# What this cluster assembly factor wants from a nanobody: a substitution-by-substitution walkthrough

The target is a metal-sulfur cluster assembly factor from Micrococcaceae, possibly one domain of a longer protein. The binder is a nanobody. Its residues are numbered straight along the chain, so antibody numbering schemes won't match. Nothing here is measured: the structures are computed, and the effect of every substitution is inferred from how a structure prediction model scores the interface.

Target sequence: MTETEISASRAINLEPPPLRDVQVALKDVVDPDLGANVVDLGLLYGLEYGDNNALVITMTLTSAACPLAGMIEEQVGKALSGIVGRWQLNWVWMPPWGPDRITDAGRNQMRALGPPPSATTCSEVGRS

Starting nanobody: EVQLVESGGGLVQAGGSLRLSCVASGIIGHGVAQAWYRQPPGNERDWVATILKHIGMSADSVKGRFTVSRDNAKNTLYLQMNSLEPEDTATYYCWDGEENIWGQGTLVTVSS

In silico complex, binder last:
């Protein structure tokens, strides 16, 4: 292996990033209906490194029937690209999510965006 | 000072319907998160339904049966409860996420 290939291989094998940096990266993952990121919506229940430094992401959604799970997984992949090499997403429904988990930042994000024009929604739409 | 006042609770037979109201006394800002919670006798308070911005959501346990809505002109949050079951018996509380305040609660009793 050349020195450049050895250096690139060693960079790939460096210690995994601190979980706080992973959490910051996951703020790029946005719920398209609400316009707020999954961390500030309180949807991220846990982060931990498992065997072989594989990241385990524990998340929920506001409804188990939500069609957005695939979109969220795609965004997670993009957000973690070049940061974490191996990750898995563990969807959980306990404890049930509630709106009291939303941070002030999450409420500010929702307040800053108007209604999405043609978004697919996870929720039962109420009139407002 | 802002207060939340729930109404519309009562005794209803299983399969019946009720509509709960939560009226805010005073001016609450453009809150983006308002919700209904319930506390069954002897149990913890559980989330039931919420409106985020203009989107209503409900817990899986009441999905398809309960609908949350808001009338901004009346400063009132509603919970329409259909196909009620005895397991829905609880004190129902209104919650405003902007001010983090709770109403006094309204009792719903569903008899079999």
């Amino acid at each position: 292996m050349t020195e450049t290939e050895i250096s690139a291989s060693r960079a790939i094998n460096l210690e995994p990033p601190p979980l706080r940096d992973v959490q910051v990266a996951l703020k790029d993952v946005v719920d398209p209906d609400l316009g707020a990121n999954v961390v500030d919506l309180g949807l991220l229940y846990g982060l931990e490194y498992g065997d072989n430094n594989a990241l385990v992401i524990t998340m929920t959604l506001t409804s188990a029937a939500c069609p957005l799970a695939g979109m969220i997984e795609e965004q997670v992949g993009k957000a973690l690209s070049g940061i974490v090499g191996r990750w898995q997403l563990n969807w959980v429904w306990m404890p049930p999510w509630g709106p009291d988990r939303i941070t002030d930042a999450g409420r500010n994000q929702m307040r800053a965006l108007g209604p999405p024009p043609s978004a697919t929604t996870c929720s039962e739409v109420g009139r407002s | 000072e802002v207060q939340l006042v729930e109404s519309g609770g009562g005794l209803v037979q299983a399969g019946g319907s009720l509509r709960l109201s939560c009226v805010a006394s005073g001016i609450i800002g453009h809150g983006v998160a308002q919700a209904w919670y319930r506390q069954p006798p002897g149990n913890e308070r559980d989330w039931v339904a919420t409106i985020l911005k203009h989107i209503g959501m409900s817990a899986d346990s009441v999905k398809g049966r309960f609908t949350v809505s808001r009338d901004n002109a009346k400063n009132t949050l509603y919970l329409q409860m259909n196909s009620l079951e005895p397991e829905d018996t609880a004190t129902y509380y209104c919650w405003d996420g902007e001010e983090n305040i709770w109403g006094q609660g309204t009792l719903v009793t569903v008899s079999s």

In its modelled pose, the starting nanobody sits mostly on its second loop, CDR2. There, binder Leu52 lies against target Leu34, Ile102 and Met110, while Lys53 reaches the backbone of target Gly114. Ile55 touches target Asp33, and His54 touches Pro115. From CDR1, Val32 covers target Arg107, Met110 and Arg111. In CDR3, Trp95 rests on target Pro99 and Asp100, and Glu98 forms a salt bridge with target Arg111. Framework residues Tyr37 and Trp47 also meet Pro99.

Each design below is compared with the template, meaning the best design so far.

## 1. V32A and I55V

This design trims two binder side chains, Val32 in CDR1 and Ile55 in CDR2. It is predicted to bind far more weakly, so the template stays as it was. In the template, Val32 covers target Arg107, Met110 and Arg111, and Ile55 touches Asp33. The model finds no dependable placement for Ala32 or Val55. Both substitutions remove hydrophobic bulk, which probably hurts, but the pair doesn't show which loss matters more.

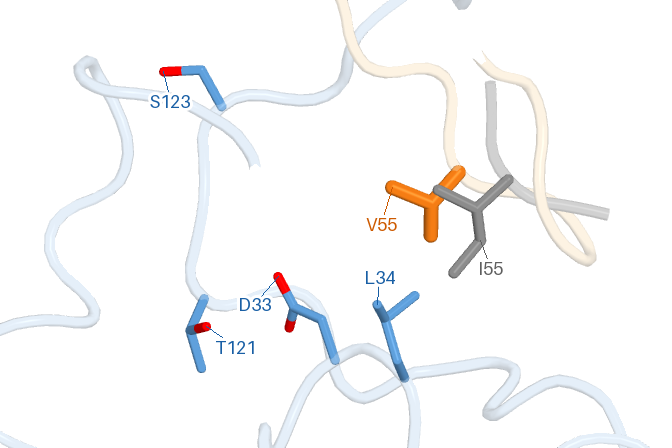
Close-up of I55V, with the old side chain in gray, the new one in orange and target residues Asp33, Leu34, Thr121 and Ser123 in blue. Only one of the repeated predictions is pictured each time, with dashes for its possible hydrogen bonds; the text follows the consensus of the predictions, so the two can differ.

## 2. L52Y and K53N

Two neighbors in CDR2 change together here. Predicted binding is far weaker, and the template is kept. Binder Leu52 had been nestled against target Leu34, Ile102 and Met110, while the Lys53 side chain bonded to the backbone of Gly114 and lay on Met110. Neither new residue is placed with confidence. Asn is shorter than Lys and uncharged, so it may fail to reach as far; Tyr52 could equally be at fault.

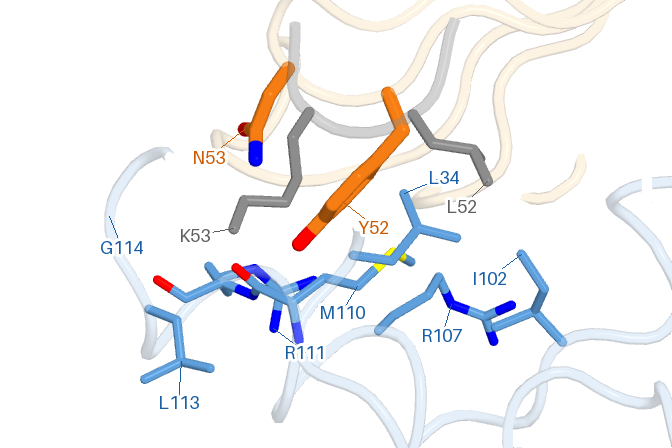
Close-up of L52Y and K53N laid onto the earlier design's pose, with target residues Leu34, Ile102, Arg107, Met110, Arg111, Leu113 and Gly114.

## 3. H30R and G97W

One substitution falls in CDR1 and the other in CDR3. By the score, this design is far inferior, and the template doesn't change. The original residues do little: His30 only grazes target Arg111, and Gly97 comes just within reach of Arg107. The variant has no trustworthy pose at either position. A likely problem is the bulk of Trp where Gly had no side chain at all, though H30R also puts a positive charge near target Arg111.

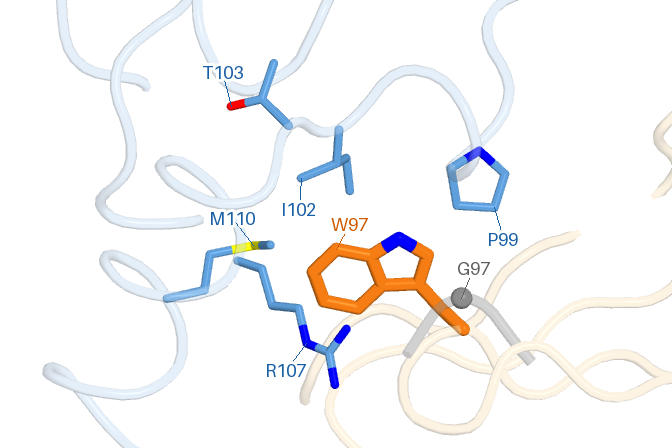
Close-up of G97W, with target residues Pro99, Ile102, Thr103, Arg107 and Met110.

## 4. H54W and G56M

Both substitutions enlarge CDR2 side chains. The design is predicted to bind better, and it becomes the new template. Where His54 touched only target Pro115, Trp54 now spreads over Leu113, Gly114, Pro115 and Pro116. Gly56 gives up its backbone hydrogen bond to target Ser123; Met56 makes a backbone-to-backbone one with Glu124 and lies against Gly126 and Arg127. Elsewhere, binder Asp60 gains a bond to the backbone of target Ala64, while Lys53 loses its contact with Met110 and Ile55 its contact with Asp33.

The broad aromatic surface of Trp plausibly suits this proline-rich stretch, but the two substitutions were never tested apart.

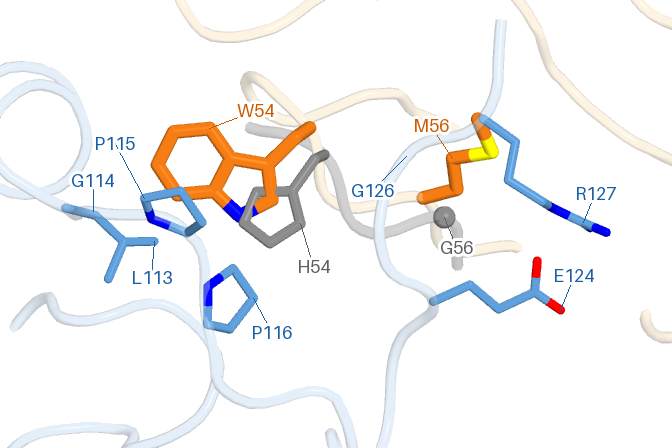
Close-up of H54W and G56M, with target residues Leu113, Gly114, Pro115, Pro116, Glu124, Gly126 and Arg127.

## 5. S58Y

A single substitution at the far end of CDR2 replaces a small polar residue with a large aromatic one. This design is predicted to bind worse, and the template stands. Ser58 has no steady contact with the target, whereas Tyr58 lies against target Glu124. The contacts therefore show a gain and don't explain the drop. An added contact is no guarantee of a better prediction.

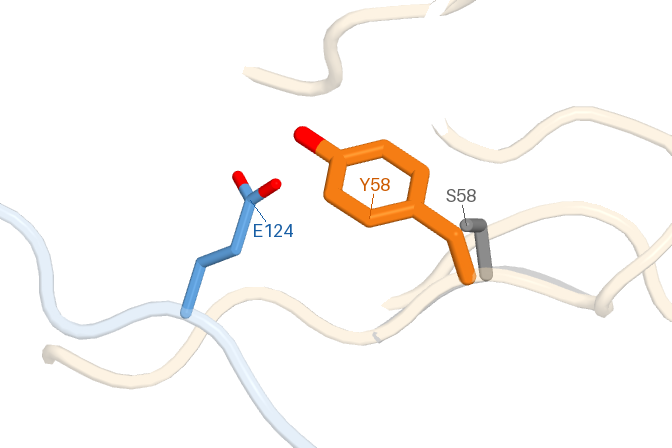
Close-up of S58Y, with target residue Glu124.

## 6. V32G and L52I

Here Val32 in CDR1 loses its side chain, and Leu52 in CDR2 is swapped for its isomer. The pair is predicted to weaken binding greatly, so it isn't carried forward. Val32 had covered target Arg107, Met110 and Arg111, and Leu52 had met Leu34 and Ile102. Neither replacement settles into a reliable position. Gly can't supply the hydrophobic surface that Val did, which is a reasonable suspicion here, but L52I may contribute too.

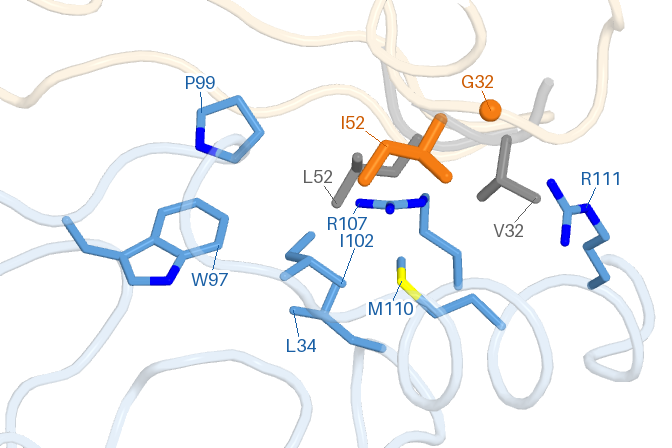
Close-up of L52I and V32G, with target residues Leu34, Trp97, Pro99, Ile102, Arg107, Met110 and Arg111.

## 7. A35I and W95K

This design enlarges Ala35 in CDR1 and replaces the CDR3 aromatic Trp95 with a charged residue. Predicted binding is much weaker, and the template remains. This time the contacts can be read. Ile35 now rests on target Pro99, and Lys95 forms a salt bridge with Asp100. In exchange, Trp95 no longer covers Pro99 and Asp100, and binder Tyr37 loses both its contact with Pro99 and its hydrogen bond to the backbone of Asp100. The new charge pair apparently doesn't make up for the lost aromatic surface, though A35I may share the blame.

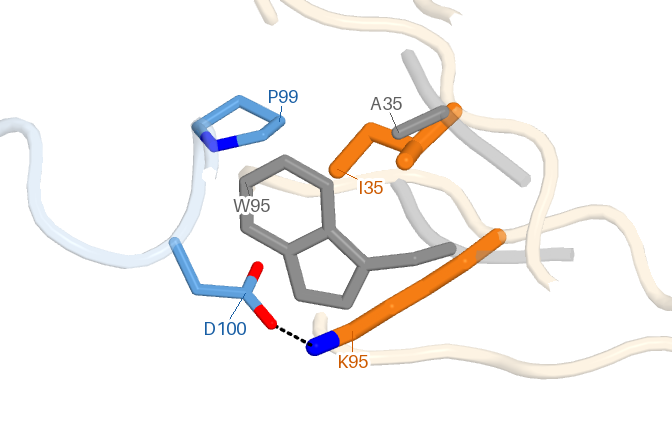
Close-up of W95K and A35I, with target residues Pro99 and Asp100.

## 8. T50S and E98Y

The substitutions are a small trim in CDR2 and the removal of a negative charge in CDR3. The design is far inferior by the score; the template holds. Thr50 had touched target Pro99, and Glu98 had formed a salt bridge with Arg111. Both new residues lack a confident placement. Tyr carries no charge to pair with Arg111, which is the likelier cause, but T50S isn't cleared.

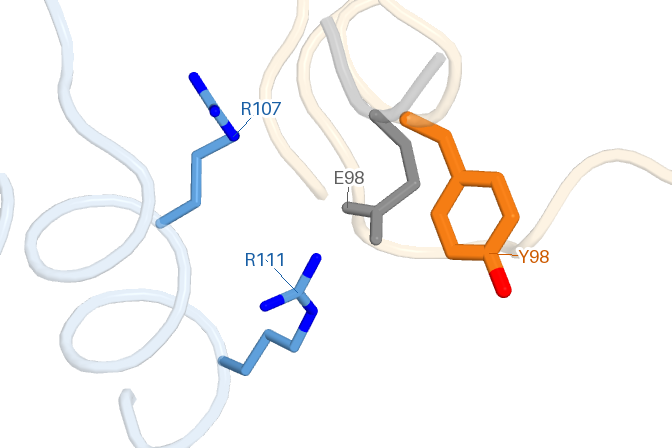
Close-up of E98Y laid onto the earlier design's pose, with target residues Arg107 and Arg111.

## 9. W54M and E98R

Trp54 in CDR2 becomes a flexible, non-aromatic residue, and Glu98 in CDR3 reverses its charge. This design is predicted to bind far worse, leaving the template in place. Trp54 had been spread across target Leu113, Gly114, Pro115 and Pro116, and Glu98 had been paired with Arg111. The model commits to no position for Met54 or Arg98. Arg98 would set positive against positive at Arg111, a probable penalty, while the loss of Trp54 can't be weighed separately.

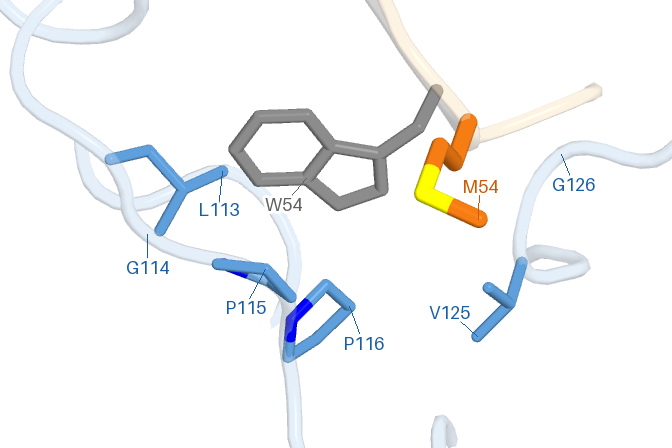
Close-up of W54M laid onto the earlier design's pose, with target residues Leu113, Gly114, Pro115, Pro116, Val125 and Gly126.

## 10. G97Y

A lone substitution gives CDR3 a large aromatic side chain in place of Gly97. It is predicted to weaken binding severely, and the template is unchanged. Gly97 makes only slight contact with target Arg107, and Tyr97 has no dependable pose. With no partner substitution to share the blame, the inference is that this spot has little room for a bulky side chain. That also fits the G97W design.

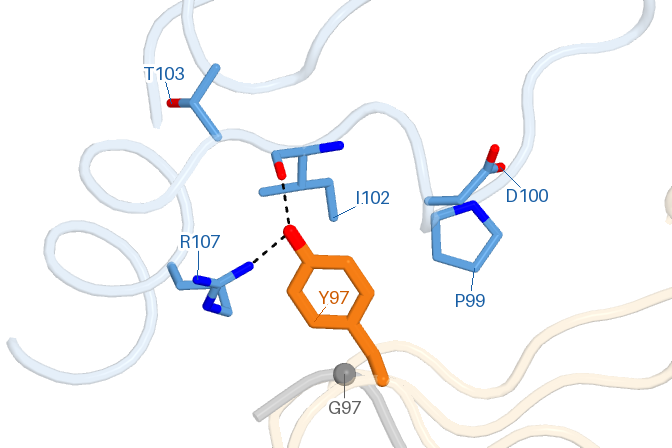
Close-up of G97Y, with target residues Pro99, Asp100, Ile102, Thr103 and Arg107.

## 11. G31S and K53R

This design adds a small polar side chain in CDR1 and trades one positive residue for another in CDR2. It is predicted to bind more tightly and takes over as the template. Residue 31 has no steady target contact before or after. At position 53, the Lys side chain had bonded to the backbone of target Arg111 and Leu113; Arg53 keeps the bond to Arg111 and also lies against that residue. Arg has the same charge with a larger head group, which may be what helps. The contacts point to position 53, but G31S was not tested alone.

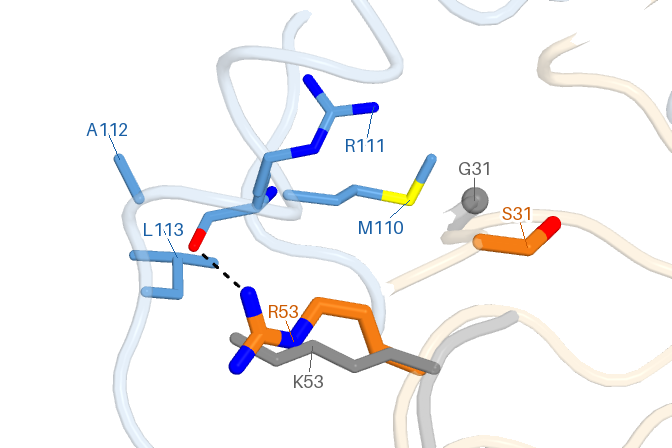
Close-up of K53R and G31S, with target residues Met110, Arg111, Ala112 and Leu113.

## 12. L52F and W54E

Both substitutions are in CDR2: one aliphatic residue becomes aromatic, and one aromatic becomes acidic. Predicted binding is far weaker, so the template stays. Leu52 had sat against target Leu34, Ile102 and Met110. Trp54 had covered Gly114, Pro115 and Pro116, with a backbone-to-backbone hydrogen bond to Gly126. Neither replacement is confidently placed. Glu54 offers a charge where the prolines had met a broad hydrophobic ring, a plausible cause, although Phe52 may also be poorly tolerated.

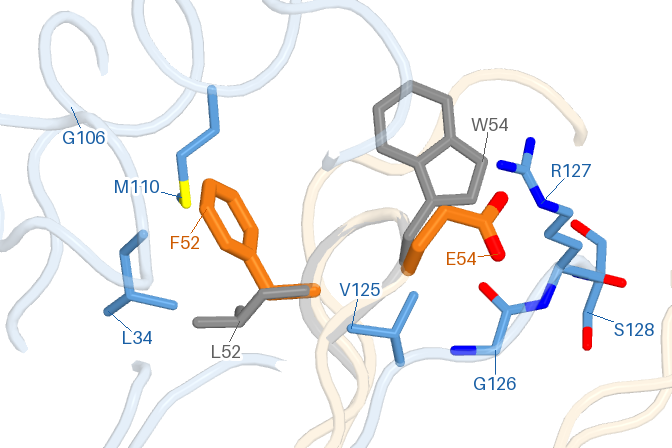
Close-up of L52F and W54E laid onto the earlier design's pose, with target residues Leu34, Gly106, Met110, Val125, Gly126, Arg127 and Ser128.

## 13. L52R and I55L

Leu52 takes on a positive charge, while Ile55 becomes its isomer. The score puts this design far below the template, which is retained. Leu52 had been in contact with target Leu34, Ile102 and Met110, and Ile55 with Leu34. The variant's pose is unreliable at both positions. A long charged side chain is probably a poor match for Leu52's hydrophobic surroundings, but this design alone can't rule out I55L.

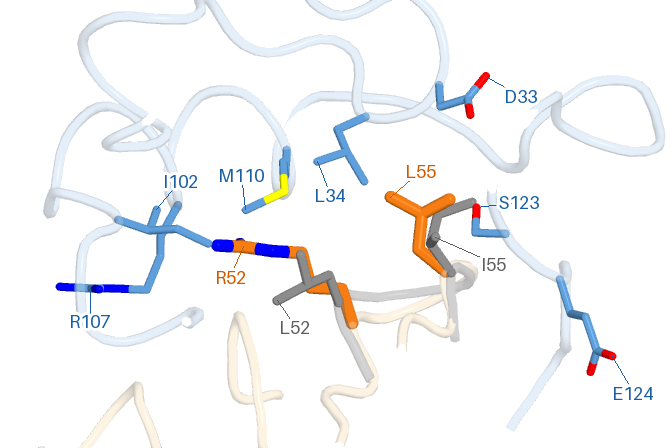
Close-up of L52R and I55L laid onto the earlier design's pose, with target residues Asp33, Leu34, Ile102, Arg107, Met110, Ser123 and Glu124.

## 14. T50S and I55N

Two CDR2 side chains change, one losing a methyl group and the other becoming polar. The design is predicted to bind far more weakly and isn't carried forward. Thr50 had touched target Pro99, and Ile55 had rested on Leu34. No confident position emerges for Ser50 or Asn55. A polar amide is a likely mismatch for Leu34, yet T50S appears in a second failing pair and remains a suspect.

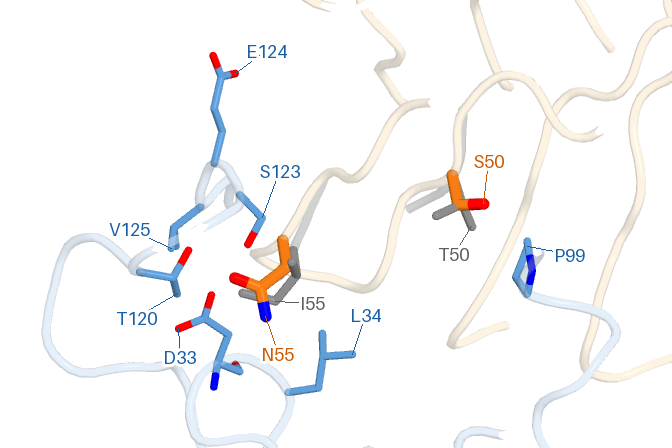
Close-up of I55N and T50S laid onto the earlier design's pose, with target residues Asp33, Leu34, Pro99, Thr120, Ser123, Glu124 and Val125.

## 15. I55L

Here the Ile55 isomer swap is made alone. It is predicted to strengthen binding, and this design becomes the template. Leu55 leaves target Leu34 and settles against Pro116, Thr120 and Ser123. Nearby, Arg53 gains a side-chain bond to the backbone of target Asp33 but no longer lies on Arg111; Leu52 picks up Trp97, and Trp54 lets go of Pro116. Leu is the same size as Ile but branches differently, which may suit this patch better. Because the same swap accompanied L52R in design 13, that failure now points to Arg52.

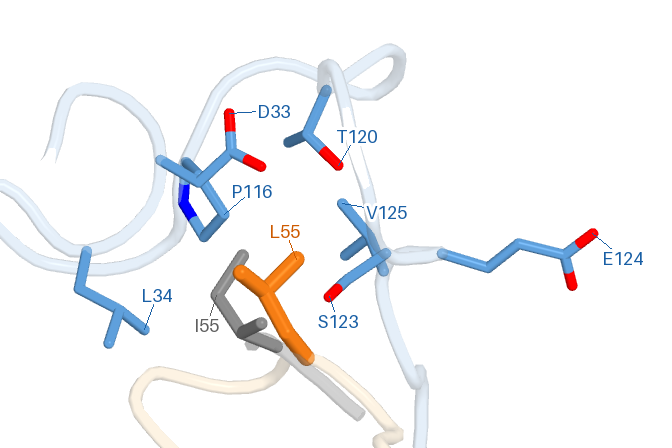
Close-up of I55L, with target residues Asp33, Leu34, Pro116, Thr120, Ser123, Glu124 and Val125.

## 16. A35M and R53K

Ala35 in CDR1 grows, and Arg53 in CDR2 returns to Lys. This design is predicted to bind far worse than the template, which stays. Ala35 barely reaches target Pro99. Arg53 had bonded to the backbone of Asp33, Leu34 and Gly114 while lying against Leu34, Met110, Leu113 and Pro116. Neither new residue has a trustworthy placement. Lys served at 53 in earlier templates, so the bulkier Met35 is a fair suspect, but the pair leaves this open.

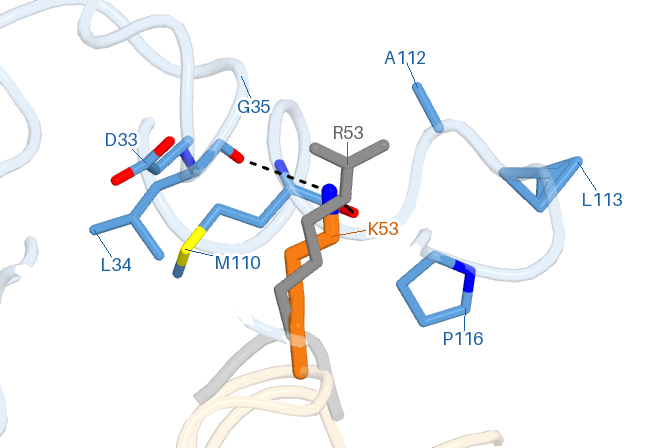
Close-up of R53K, with target residues Asp33, Leu34, Gly35, Met110, Ala112, Leu113 and Pro116.

## The best design and what this target wants

The best design is the one from trial 15, carrying G31S, K53R, H54W, I55L and G56M. It is predicted to bind far better than the starting nanobody, with a confident modelled interface.

Final nanobody: EVQLVESGGGLVQAGGSLRLSCVASGIIGHSVAQAWYRQPPGNERDWVATILRWLMMSADSVKGRFTVSRDNAKNTLYLQMNSLEPEDTATYYCWDGEENIWGQGTLVTVSS

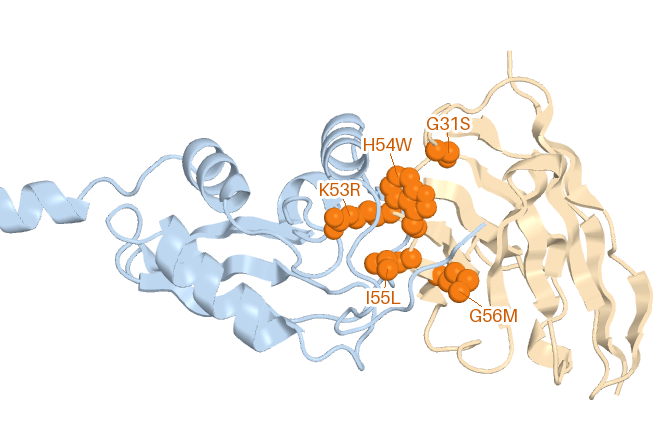
The whole final complex, with the target in pale blue, the binder in pale orange and the side chains that differ from the start as orange spheres.

The predictions favor a CDR2 that does most of the work. Position 52 wants Leu against target Leu34, Trp97, Ile102 and Met110: Tyr, Ile, Phe and Arg all came with large drops, though only Arg is singled out by a comparison. Position 53 favors a long, positive side chain that can reach target backbone, with Arg probably ahead of Lys. Position 54 favors Trp over target Gly114 and Pro115; Met and Glu both appeared in failing pairs. Position 55 wants Leu, the clearest single gain. Met56 arrived together with Trp54, so its own value is unknown.

Around that core, the predictions favor keeping Val32 on target Arg107, Met110 and Arg111, Trp95 on Pro99 and Asp100, and an acidic Glu98 opposite Arg111. Every change at these three positions came in a losing pair, so the support is consistent but indirect. The same caution applies to keeping Thr50 and a small Ala35 near Pro99.

The clearest things to avoid are a bulky aromatic at position 97, where Gly is favored, and Tyr at position 58, despite the contact it adds. Whether any of these designs really binds remains to be tested.